Client: The target is small ribosomal subunit protein bS6 from Spirochaetota: MTKYEMMIVFDEDELAFDQCKEFLYTTLKNSDVKITEEKDMGMKDLAYEINRKKRGHYYLLNIEADSKKLLDVQKLFKISKCVLRYINLNAEE

The starting nanobody, numbered sequentially, is: QVQLVESGGGLVQAGGSLRLSCAASGYIRGIYAMGWYRQAPGKERELVAGIYLFDGDTYYADSVKGRFTISRDNAKNTVYLQMNSLKPEDTAVYYCAATDFRRPDGYYWGQGTQVTVSS

Consultant: All structures and outcomes here are computed predictions about the interface, not measurements.

Client: With G50S+I51A, does the binder become less sticky toward the target?

Consultant: Yes, it is predicted to be less sticky. Gly50 and Ile51 in CDR2 only graze target Tyr48, and the variant has no reliable pose to explain the loss.

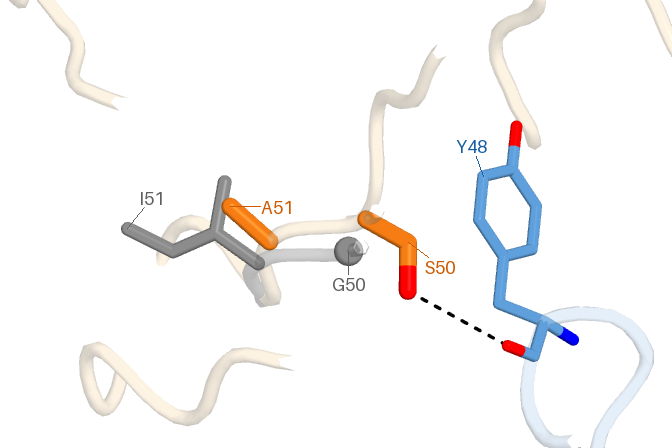
G50S+I51A near target Tyr48, with old side chains gray, new ones orange and target residues blue. Only one of the repeated predictions is pictured each time, with dashes for its possible hydrogen bonds; the text goes by what most predictions agree on, which may be fewer bonds.

Client: Is D55L+R102I a stronger binder?

Consultant: No, it is predicted to be far weaker, with no dependable pose. Binder Asp55 and Arg102 form salt bridges with target Arg85 and Glu5 respectively, which hydrophobic replacements cannot make.

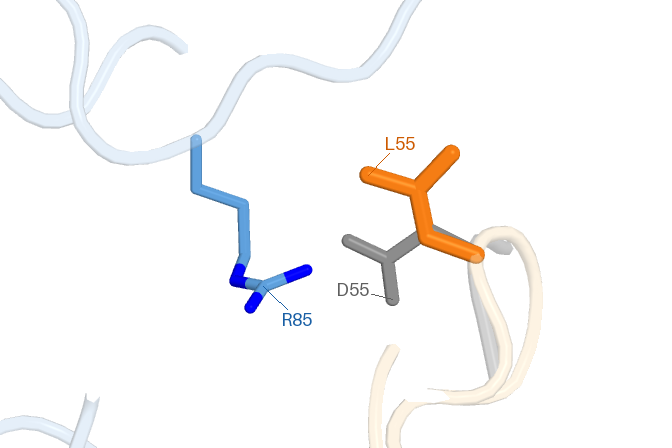
D55L laid onto the baseline pose, beside target Arg85.

Client: Does R29H+G50A favour binding or disfavour it?

Consultant: It strongly disfavours predicted binding. Arg29 in CDR1 hydrogen-bonds to the backbone of target Asn90 and Glu93. Histidine may fall short, or alanine may crowd target Tyr48, but the variant's placement is uncertain.

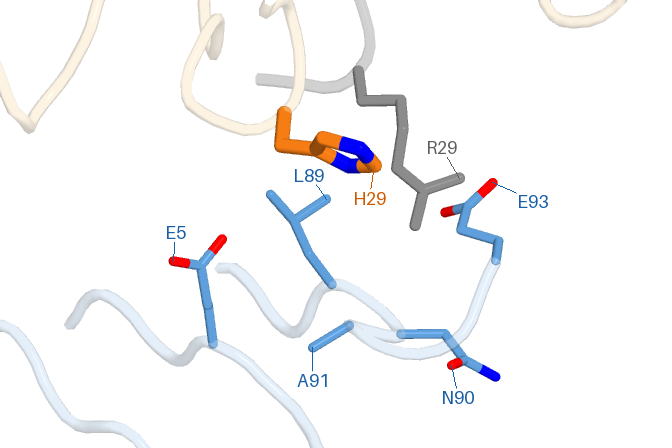
R29H near target Glu5, Asn90 and Glu93.

Client: So if I introduce G35D+D55E, does binding go down?

Consultant: Yes, predicted binding drops sharply, leaving no trustworthy pose. The backbone of binder Gly35 hydrogen-bonds to target Tyr48, where aspartate may intrude. Glutamate at 55 keeps the charge that suits target Arg85 but adds length.

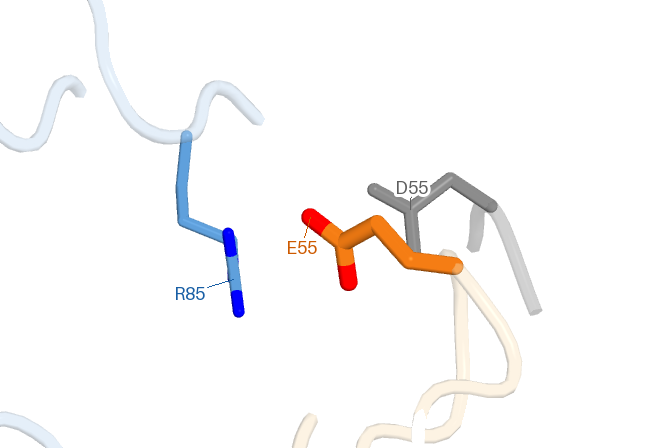
D55E beside target Arg85.

Client: Does D57I make the binder less sticky?

Consultant: No, it is modelled as stickier and becomes the baseline. Asp57 in CDR2 forms a salt bridge with target Arg85, which isoleucine only brushes. That bridge seems dispensable, though the contacts leave the gain unexplained.

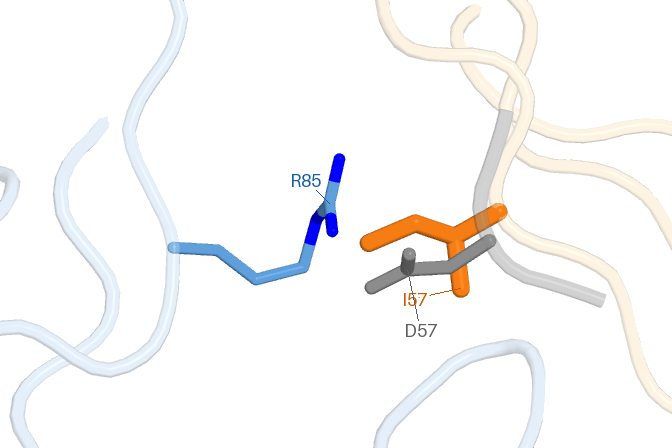
D57I beside target Arg85.

Client: Is Y32H+G106S a stronger binder?

Consultant: Yes, it is predicted to be stronger, and both replacements carry forward. Tyr32 in CDR1 rests against target Met7, Ala47 and Ile87, while histidine keeps only Ile87. CDR3 position 106 makes no lasting contact either way, so the reason is unclear.

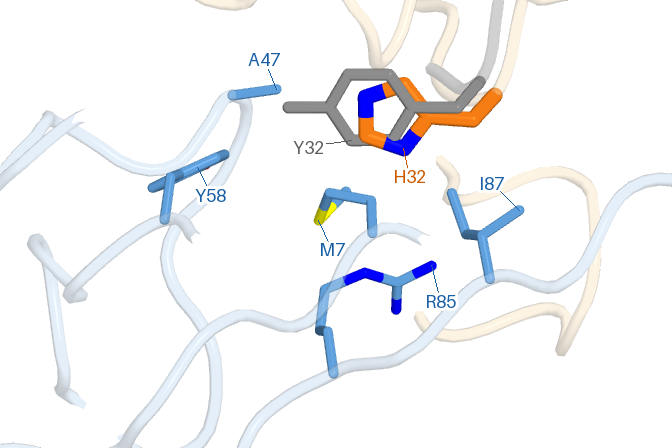
Y32H near target Met7, Ala47 and Ile87.

Client: Does R29Y+H32D favour binding or disfavour it?

Consultant: It favours computed binding and becomes the baseline. Binder Tyr29 hydrogen-bonds to target Glu5, replacing arginine's salt bridge there and its bond to the target's Asn90 backbone. Binder Asp32 stays against target Ile87 and gains a salt bridge with Arg85. That pairing may help, but contacts also shift in CDR2 and CDR3.

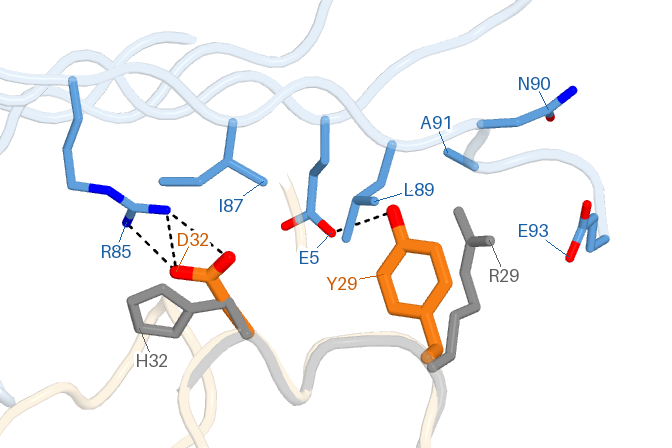
R29Y+H32D near target Glu5, Arg85, Ile87 and Leu89.

Client: If I introduce Y52F+F54K, does binding go down?

Consultant: Yes, it is expected to drop steeply, and no clear pose emerges. In CDR2, Tyr52 loses the hydroxyl that can bond to the backbone of target Ala47 and Tyr48. Binder Phe54 lies against target Tyr86, Ile87 and Asn88, a partly nonpolar stretch that may reject lysine's charge.

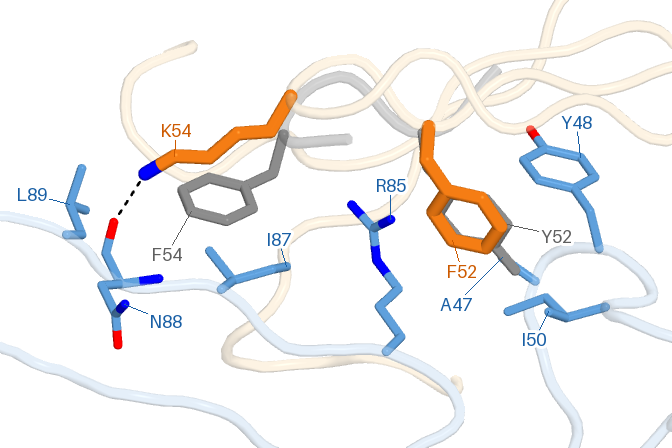
Y52F+F54K near target Ala47, Tyr48, Ile87 and Asn88.

Client: With Y29R+T99N, is the binder less sticky?

Consultant: No, it is predicted to be stickier, and this step sets the baseline. Binder Arg29 trades tyrosine's bond to target Glu5 for bonds to the backbone of Asn90 and Glu93. In CDR3, Asn99 skims target Ala47 just as threonine does, and Asp105 regains a salt bridge with target Lys44. Neither replacement can take sole credit.

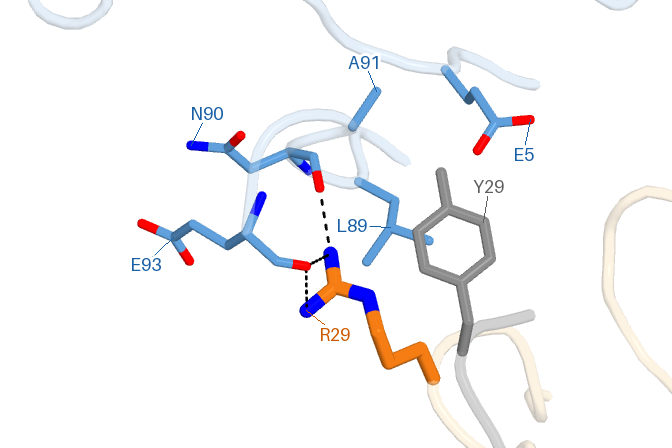
Y29R near target Glu5, Leu89, Asn90 and Glu93.

Client: Is D32L+N99R a stronger binder?

Consultant: No, it is modelled as much weaker. Binder Leu32 still meets target Ile87 but loses the salt bridge to Arg85, while binder Arg99 adds bonds to the backbone of target Asp45 and Leu46. The lost charge pair may outweigh these, or the arginine may carry its own cost.

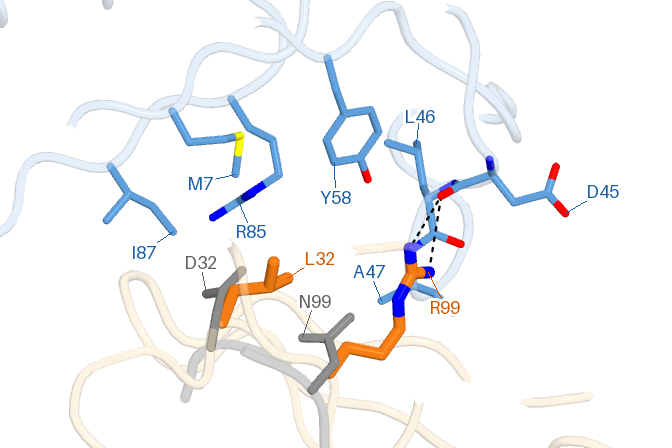
D32L+N99R near target Asp45, Leu46, Arg85 and Ile87.

Client: Does G50D+P104A favour binding or disfavour it?

Consultant: It heavily disfavours predicted binding, and the pose is unresolved. Pro104 in CDR3 nestles against target Met41, Lys44 and Tyr58. Alanine offers less surface there, and aspartate may fit poorly beside target Tyr48.

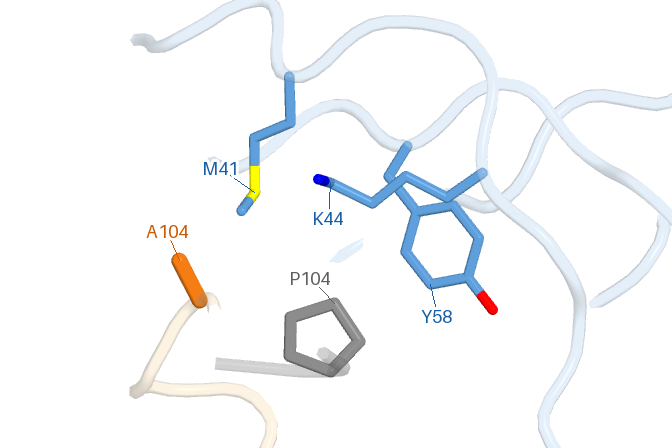
P104A laid onto the baseline pose, near target Met41, Lys44 and Tyr58.

Client: So with R29L, does binding go down?

Consultant: Yes, predicted binding drops. Binder Leu29 only grazes target Leu89 and Glu93, and its side chain cannot make arginine's hydrogen bonds to the target backbone, which probably explains the loss.

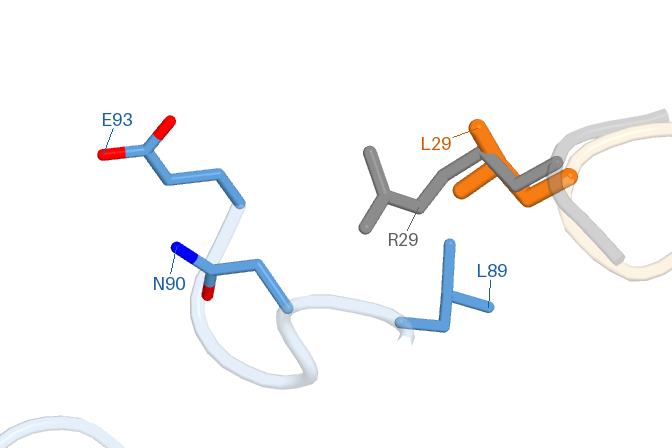
R29L near target Leu89, Asn90 and Glu93.

Client: Does Y52F alone make the binder less sticky?

Consultant: No, it is computed to be about equally sticky, so the baseline stays. Binder Phe52 loses the hydrogen bonds but still sits against target Ala47, Tyr48, Ile50 and Arg85. The ring seems to matter most, which casts suspicion on F54K in the earlier pair, although that baseline differs.

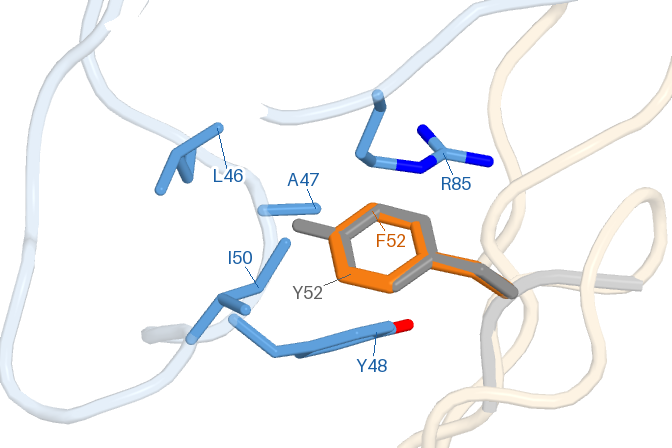
Y52F near target Ala47, Tyr48, Ile50 and Arg85.

Client: Is G50P+Y107H a stronger binder?

Consultant: No, it is predicted to be far weaker. Binder Pro50 presses on target Tyr48, which loses its hydrogen bonds to the backbone of binder Met34 and Gly35. CDR3 position 107 touches the target only lightly before and after, so proline displacing Tyr48 is plausible, though not isolated.

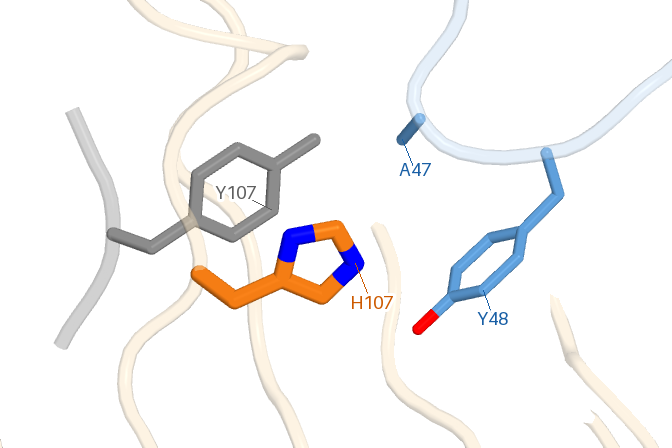
Y107H near target Ala47 and Tyr48.

Client: Does D32P+Y59F favour binding or disfavour it?

Consultant: It disfavours modelled binding. Phe59 in CDR2 keeps tyrosine's contacts with target Tyr48 and Glu49. Binder Pro32 retains target Ile87 but gives up the Arg85 salt bridge, the likelier cause.

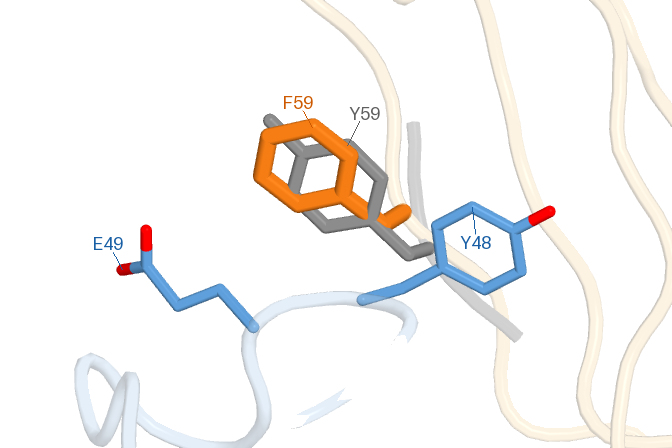
Y59F beside target Tyr48 and Glu49.

Client: If I introduce G50S+D55E, does binding go down?

Consultant: Yes, it is predicted to drop. Binder Glu55 preserves the salt bridge with target Arg85. Binder Ser50 leans on target Tyr48, whose bonds to binder Met34 and Gly35 again vanish, suggesting that even a small side chain takes up needed room.

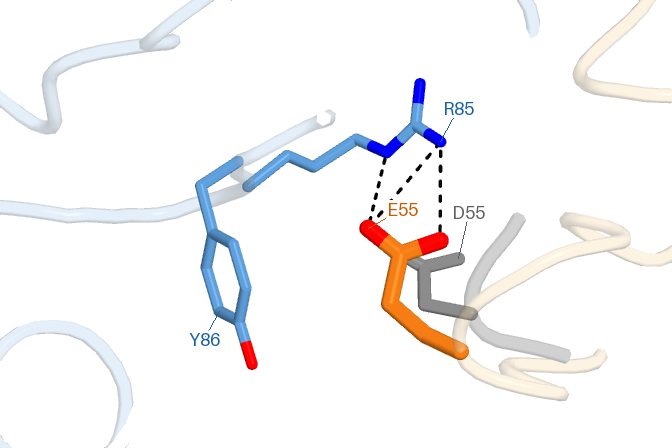
D55E near target Arg85 and Tyr86.

Client: Which design is best overall?

Consultant: The one carrying Y32D+D57I+T99N+G106S, predicted to bind far better than the start, with a confidently modelled interface: QVQLVESGGGLVQAGGSLRLSCAASGYIRGIDAMGWYRQAPGKERELVAGIYLFDGITYYADSVKGRFTISRDNAKNTVYLQMNSLKPEDTAVYYCAANDFRRPDSYYWGQGTQVTVSS

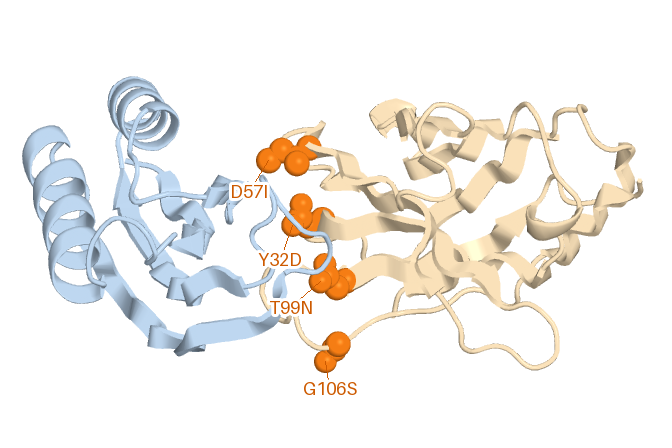
The whole complex, with the target pale blue, the binder pale orange and side chains that differ from the start as orange spheres.

Client: What does this target want from a binder?

Consultant: The predictions favour room for target Tyr48 to reach the backbone of binder Met34 and Gly35, with glycine kept at 50. Every step changing Gly50 fares worse, though always alongside another replacement.

They also favour complementary charges: binder Asp32 and Asp55 for target Arg85, binder Arg102 for target Glu5, and binder Asp105 for target Lys44. Binder position 57, however, prefers isoleucine, which ends up against target Ile50, to aspartate. Position 29 suits a long hydrogen-bond donor such as arginine.

Nonpolar contact comes from an aromatic ring at binder position 52, binder Phe54 and Phe101 over target Ile87 and Leu89, and binder Pro104 against target Met41 and Tyr58. Avoid leucine at 29 and, judging from paired replacements, crowding target Tyr48, putting lysine at 54, or stripping the charges from 32, 55 and 102.